Mutating a nanobody against an Immunity protein 63 domain

The site on this Immunity protein 63 domain-containing protein from Bacillales posed a mixed chemical problem. A binder had to cover aromatic side chains, offer hydrogen bonds to polar loops, and lie against a stretch rich in acidic residues. All structures here were computed, and every effect on binding came from a calculated assessment of the interface rather than a measurement.

Target: MEKLIKEDMENLFNVGVGNQFDYVGFYKGEKGNYLIDRTDGQTYTDDFLAENTTEAIEILFEKVEEMIDEAQRWLLKRYSELDRENPYESREEELREELQDKLKVVVITALYRLQYKNLKSIITEEQELQLAELKYNRLVKKYRLKEEVDLHK

Starting nanobody: QVQLVESGGGLVQAGDSLRLSCAASGLTSSILAMGWFRQAPGREREFVASINVDTGYTYGTDSVKGRFAISRDNAKNTMYLQMNSLKPEDTAVYYCAALVDRRRGPRPVYWGQGTQVTVSS

Here is the predicted structure of the unmutated complex.
Amino acid sequence: MEKLIKEDMENLFNVGVGNQFDYVGFYKGEKGNYLIDRTDGQTYTDDFLAENTTEAIEILFEKVEEMIDEAQRWLLKRYSELDRENPYESREEELREELQDKLKVVVITALYRLQYKNLKSIITEEQELQLAELKYNRLVKKYRLKEEVDLHK
Amino acid sequence: QVQLVESGGGLVQAGDSLRLSCAASGLTSSILAMGWFRQAPGREREFVASINVDTGYTYGTDSVKGRFAISRDNAKNTMYLQMNSLKPEDTAVYYCAALVDRRRGPRPVYWGQGTQVTVSS
Repeated sequence: MEKLIKEDMENLFNVGVGNQFDYVGFYKGEKGNYLIDRTDGQTYTDDFLAENTTEAIEILFEKVEEMIDEAQRWLLKRYSELDRENPYESREEELREELQDKLKVVVITALYRLQYKNLKSIITEEQELQLAELKYNRLVKKYRLKEEVDLHK
Repeated sequence: QVQLVESGGGLVQAGDSLRLSCAASGLTSSILAMGWFRQAPGREREFVASINVDTGYTYGTDSVKGRFAISRDNAKNTMYLQMNSLKPEDTAVYYCAALVDRRRGPRPVYWGQGTQVTVSS
């Protein structure tokens, strides 16, 4: 039953952080229902049904935040491994700078895909748009990306 | 429907280079992205690199950074993975994958059969 609902839904957009196969997908059904999925493009997929736009917004931003956090944890782990294998002090500084840049890029990429323009074209009720804006701004604040807020406009 | 055929694998020595190819056929205009994954014995398949078909934006896993480069020839519907400075830990079956656009439902991923890359010490 649930798989039939998913296959009838329109894919509105996907939010990924680099790997084009790894994303959060956002879908709309004809009865005002939604689906959010989290996928790595292989065998892993979690589906989250929402019965209204408010619930859909909540789930969408939650799953995008989880994806950002997971990607950042993976980067931290990877750069820790590279640093342990690194014999050079000059390379140590390069690794820190690369890590800082990649941590920021993950967030910028995800927020660009969530861009208010994409959501605004889908969500027509003012109260729901205000909720989406609040959720967006919370992520900007959480990841300290004040300069990247301009990409939203 | 999309079909993918990999080629270019083989047995090489550490430090050597190989270029993998993935030829796409069928409904290739519906492909949004292509990528390479690899699976070593006893391990889960892992992402290596991907490319956006429309923009050409590439993304690669850090473990191959600076050594592998993904590219695509739009005219031939063929994607490449240039693998340089190969190490024994790069030994795996390499799979081509395509993420395909679909109006309704989840976007399917099509897989090739894989090509073996073996790097001896």

Numbering ran sequentially along each chain, not by an antibody scheme. In the starting model, binder Phe37, Ser50, Ala97, Leu99 and Val109 surrounded target Phe21, while the CDR3 loop reached target residues Lys6 to Asn11.

1. R104P with P106G was predicted to be damaging, so the starting design was kept. In CDR3, Arg104 had formed a salt bridge with target Glu30 and a hydrogen bond to the target Asp8 backbone. Proline, capable of neither, rested against target Leu4. Binder Gly106 gave up most of the packing against target Lys6 and Glu7, and the intervening Gly105 lost its backbone bond to target Met9.

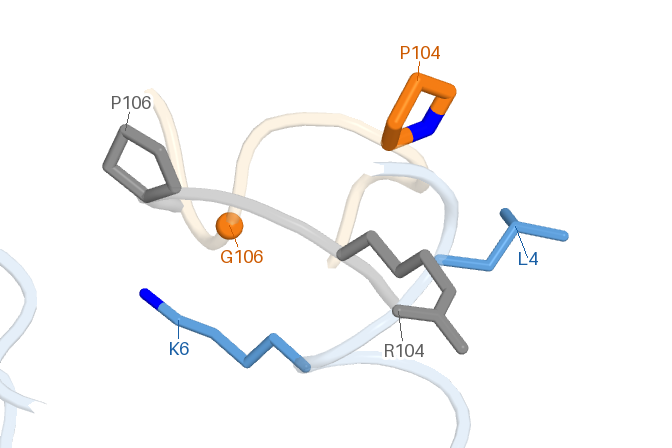
R104P and P106G near target Leu4 and Lys6, with the old binder overlaid on the new pose, old side chains gray, new ones orange and target residues blue. The close-ups each come from a single predicted structure, whose polar contacts are dashed; the text goes by what most predictions agree on, which may be fewer bonds.

2. N52D, R104D, P106S and R107Q together were predicted to be severely damaging. No reliable binding pose emerged. Binder Arg104 and Arg107 had bonded to target Glu30 and Asn11, respectively, and removing two positive charges while adding two negative ones probably suited this acidic target poorly.

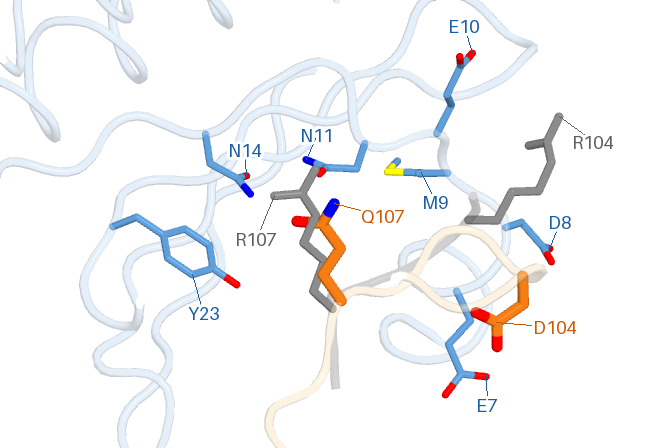
R107Q and R104D, overlaid on the earlier pose, near target Asp8, Glu10 and Asn11.

3. The prediction for Y57D with V109S was a damaging effect. In CDR2, Asp57 lost the backbone hydrogen bond that tyrosine had made to target Gln20. In CDR3, Val109 had covered target Phe21 and Gly41, whereas the smaller, polar serine only grazed Gly41. Binder Ser50 and Arg107 each lost a hydrogen bond too.

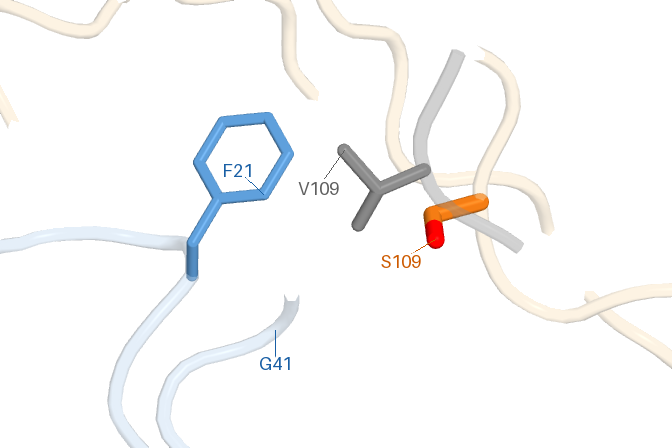
V109S beside target Phe21 and Gly41.

4. Two CDR2 mutations, I51Y and Y59M, were predicted to be highly damaging. The candidate could not be placed with confidence. Binder Ile51 had hardly met target Gln20, but Tyr59 had lain against target Gly18 and Asn19, where a flat ring may fit better than a flexible chain.

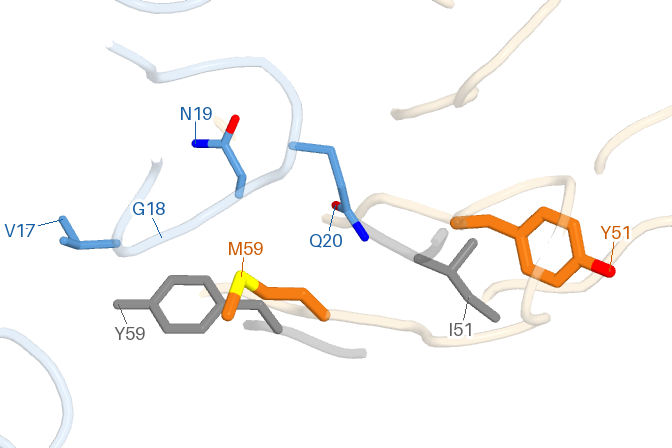
Y59M and I51Y beside target Gly18, Asn19 and Gln20.

5. Combining S50L, Y57F, Y59N and R104Q was predicted to be severely damaging. The binding geometry became uncertain. Ser50 in CDR2 had hydrogen-bonded to both backbone and side chain of target Gln20, which a leucine side chain cannot do. Binder Gln104 also lacked the charge that had paired with target Glu30.

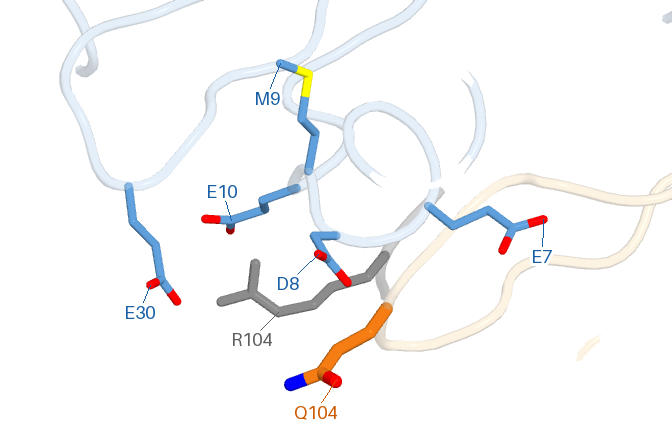
R104Q, overlaid on the earlier pose, near target Asp8, Met9 and Glu30.

6. The candidate carrying G35F, S50V, Y57H and A98Y was predicted to suffer heavy damage. It gave no dependable pose. Gly35 in CDR1 and Ala98 in CDR3 had only brushed target Phe21, yet there may have been little room for rings. Valine also removed the binder's Ser50 hydroxyl beside target Gln20.

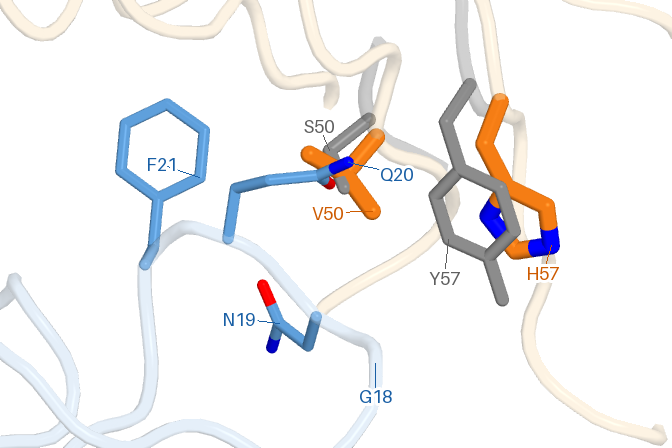
S50V and Y57H, overlaid on the earlier pose, near target Gln20 and Phe21.

7. G35L paired with A98M was predicted to be strongly damaging. No credible complex resulted, even with binder Ser50 intact. This suggested that bulk at one or both positions near target Phe21 disturbed the fit or the nanobody's own packing.

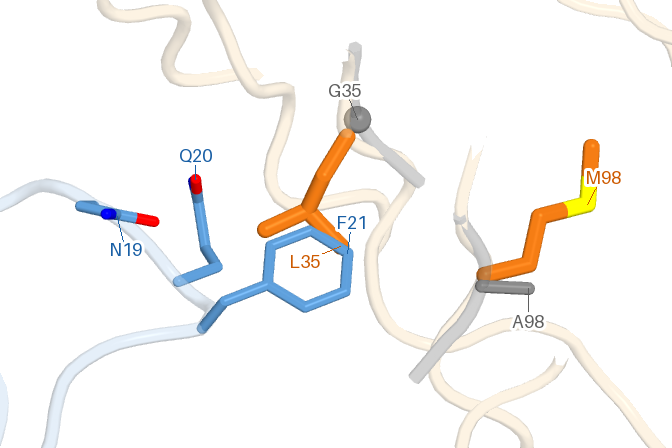
G35L and A98M, overlaid on the earlier pose, near target Gln20 and Phe21.

8. For G35K, S50V, A97P and R103N, the predicted effect was severely damaging. The pose was unresolved. Binder Ser50 and Ala97 had both touched target Phe21. Lysine may have brought an unpaired charge near that ring, and proline may have distorted the base of CDR3.

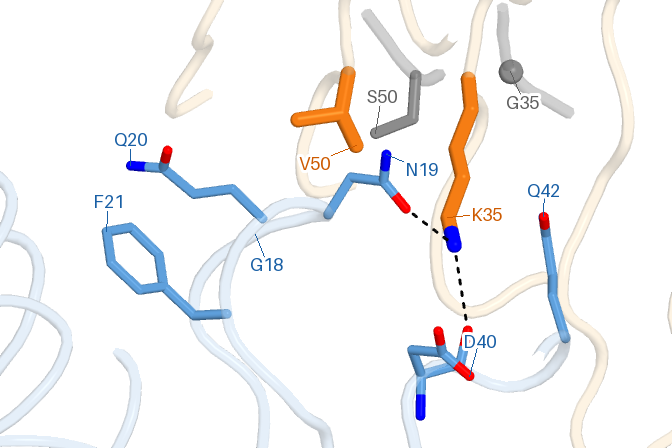
S50V and G35K near target Gln20, Phe21 and Gln42.

9. A33L, Y59L, L99Y and R104G were jointly predicted to be very damaging. No trustworthy pose remained to show why. The replaced binder residues had spanned much of the site: Ala33 on target Gln20, Tyr59 on target Gly18 and Asn19, Leu99 on target Phe21 and Tyr23, and Arg104 on target Asp8 and Met9.

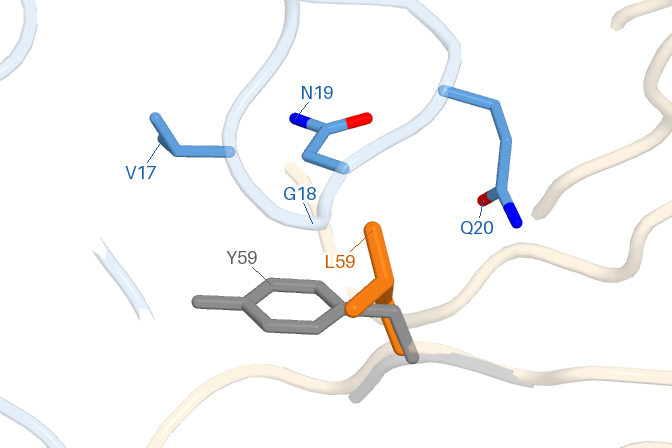
Y59L, overlaid on the earlier pose, beside target Gly18 and Asn19.

10. R102K with R104Y was predicted to be advantageous, and this candidate became the best design so far. In CDR3, Arg102 had lacked a steady partner, whereas lysine formed a salt bridge with target Glu7. Binder Tyr104 gave up arginine's salt bridge and hydrogen bond but lay along target Asp8, Met9 and Glu10. Binder Arg103 gained a backbone bond to target Asn11. Ring packing and the new polar contacts apparently outweighed the losses, although neither mutation was tested alone.

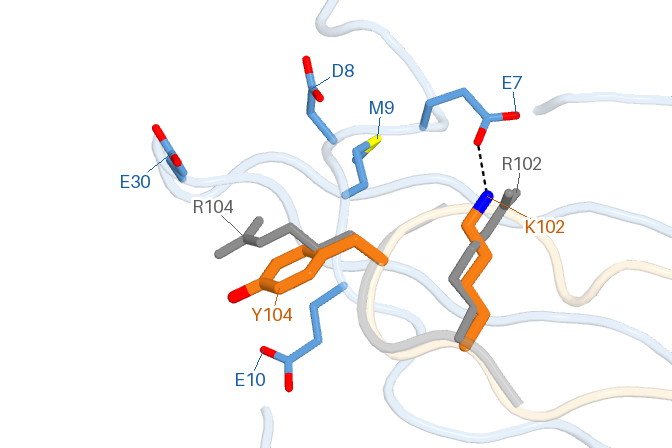
R104Y and R102K near target Glu7, Asp8, Met9 and Glu10.

11. Adding I51T, Y59S, A98Y and V109I to that design was predicted to be severely damaging. Binder Ser59 traded ring packing for hydrogen bonds to target Gly18 and Gln20, and Ile109 kept contact with target Phe21 but not Gly41. Binder positions 51 and 98 stayed marginal. Hydrogen bonds from binder Arg45 to target Gln42 and from binder Ser50 to the target Gln20 backbone disappeared, so the new bonds seemingly came at the expense of the wider fit.

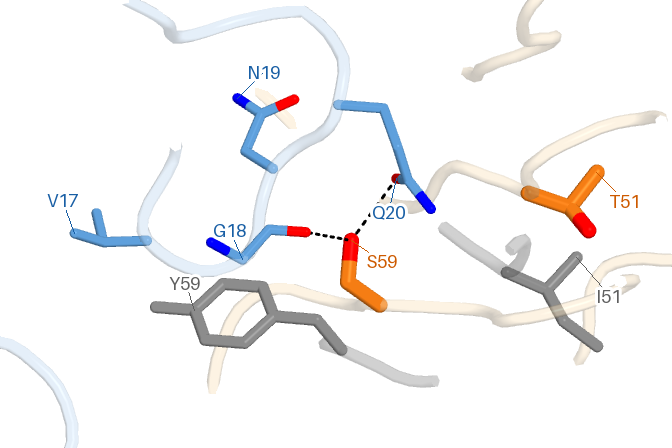
Y59S and I51T beside target Gly18, Asn19 and Gln20.

12. A strongly damaging effect was predicted for Y57F with Y104G. The complex could not be modelled reliably. Glycine removed the binder ring covering target Asp8 to Glu10 and may have loosened CDR3. The hydroxyl lost from binder Tyr57, near target Gly18 and Gln20, could also have mattered.

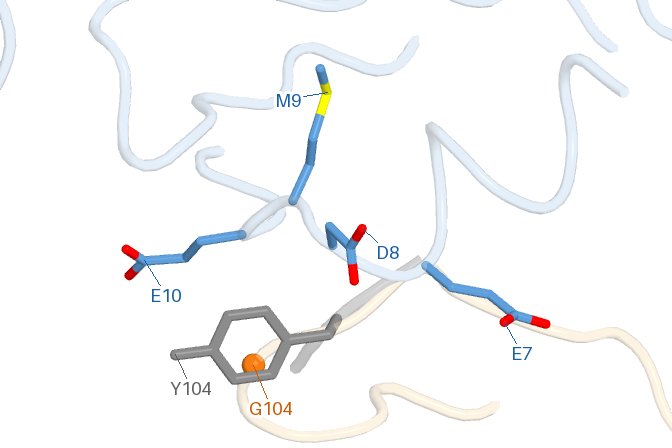
Y104G beside target Asp8, Met9 and Glu10.

13. S50D, I51L, A97M and R107H were predicted to be highly damaging as a set. No pose was convincing. Small binder residues at 50 and 97 had fitted against target Phe21, where a carboxylate and a long methionine were probably hard to bury.

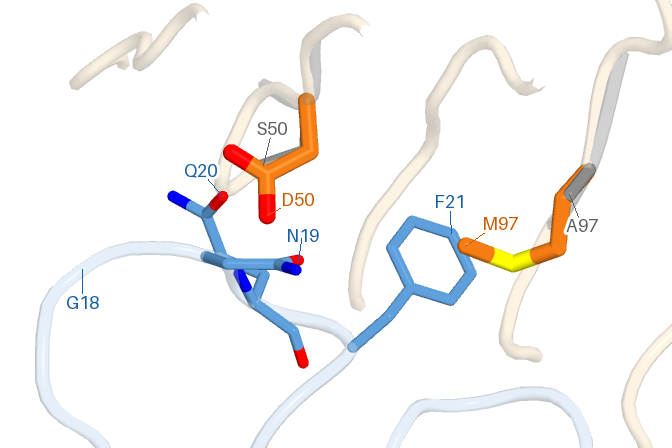
S50D and A97M, overlaid on the earlier pose, near target Gln20 and Phe21.

14. With N52D, R103N, P106S and R107Q, the predicted result was severely damaging. The pose shifted, and binder Asp52 scarcely reached target Gln20. Binder Asn103 lost arginine's salt bridge to target Glu10 and backbone bond to target Asn11. Binder Ser106 and Gln107 held no steady contacts, and binder Lys102 parted from target Glu7. A less positive CDR3 plausibly gripped this acidic stretch less well.

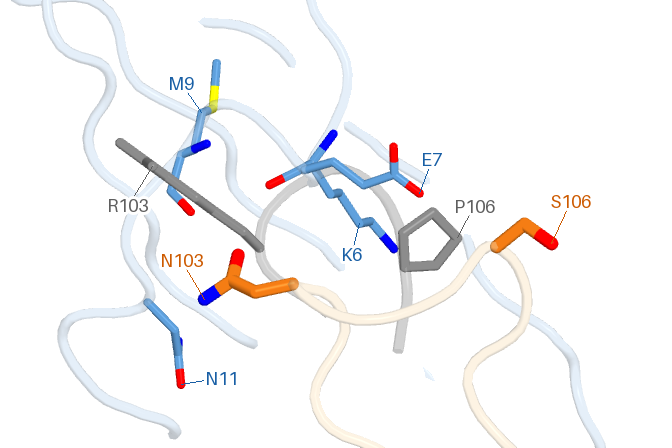
R103N and P106S near target Lys6, Glu7, Met9 and Asn11, with the old binder overlaid on the new pose.

15. L32S, A33G, L99I and K102R together were predicted to be advantageous, and all four were carried forward. In CDR1, Ser32 and Gly33 touched target Gln20 only lightly. Binder Ile99 preserved the packing against target Phe21 and Tyr23, and the restored Arg102 kept the bridge to target Glu7. Binder Asn52 gained a hydrogen bond to target Gln20, binder Ser50 exchanged its bond to that side chain for one to the target Gly18 backbone, and binder Tyr57 reached target Val105. Smaller CDR1 residues may have let CDR2 settle differently.

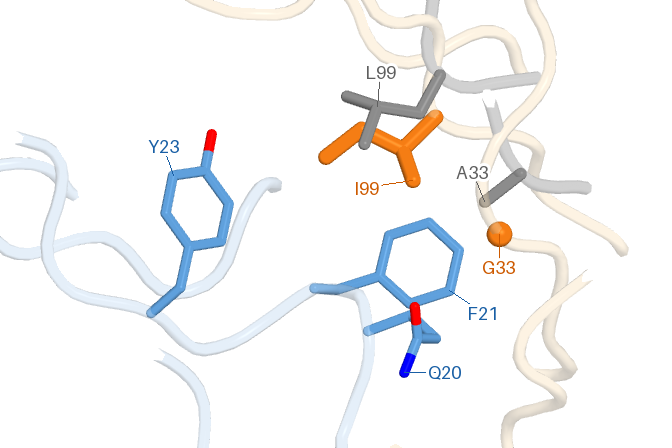
L99I and A33G beside target Gln20, Phe21 and Tyr23.

16. Against the best design so far, G33K with S50Q was predicted to be severely damaging. No well-defined pose was found. Both mutations put longer side chains beside target Gln20 and Phe21, probably crowding the loop whose backbone binder Ser50 had held.

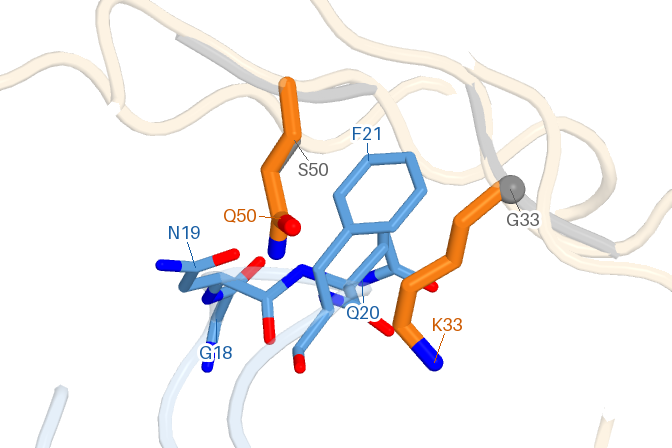
S50Q and G33K, overlaid on the earlier pose, near target Gly18, Gln20 and Phe21.

Candidate 15 was the best overall, with a confidently modelled interface predicted to be far better than the starting one. It carried L32S, A33G, L99I and R104Y, position 102 having returned to arginine.

Final nanobody: QVQLVESGGGLVQAGDSLRLSCAASGLTSSISGMGWFRQAPGREREFVASINVDTGYTYGTDSVKGRFAISRDNAKNTMYLQMNSLKPEDTAVYYCAAIVDRRYGPRPVYWGQGTQVTVSS

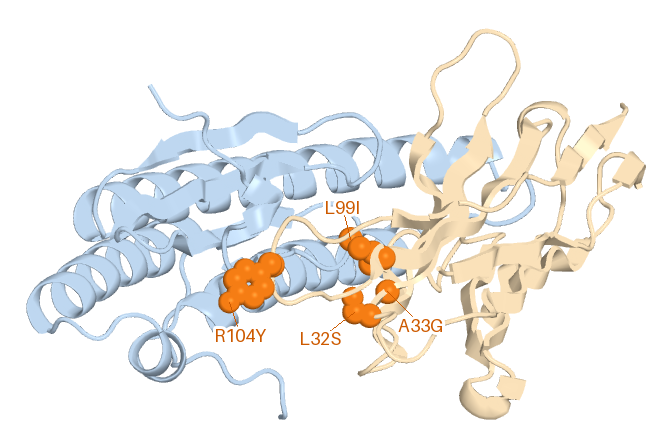
The final complex, with the target pale blue, the binder pale orange and side chains that differ from the start as orange spheres.

The predictions favored a binder that enclosed target Phe21 with hydrophobic Phe37, Ala97, Ile99 and Val109. They favored small, neutral hydrogen-bonding residues, Ser50 and Asn52, against the target's Gly18 to Gln20 loop, flanked by binder Tyr57 and Tyr59. In CDR3, they favored positive charges at 102 and 103 for target Glu7 and Glu10, followed by tyrosine at 104, backbone-bonding Gly105 and Pro106. The unmutated framework also contributed, with Arg45 and Trp111 meeting target Gln42 and residues 60 to 65 lying against the target's helices.

The changes to avoid were added bulk at binder positions 33, 35, 50, 97 and 98, loss of the rings at 59 and 104, and broad removal of CDR3's positive charge. Every candidate combined mutations, so these preferences for individual positions remained inferences.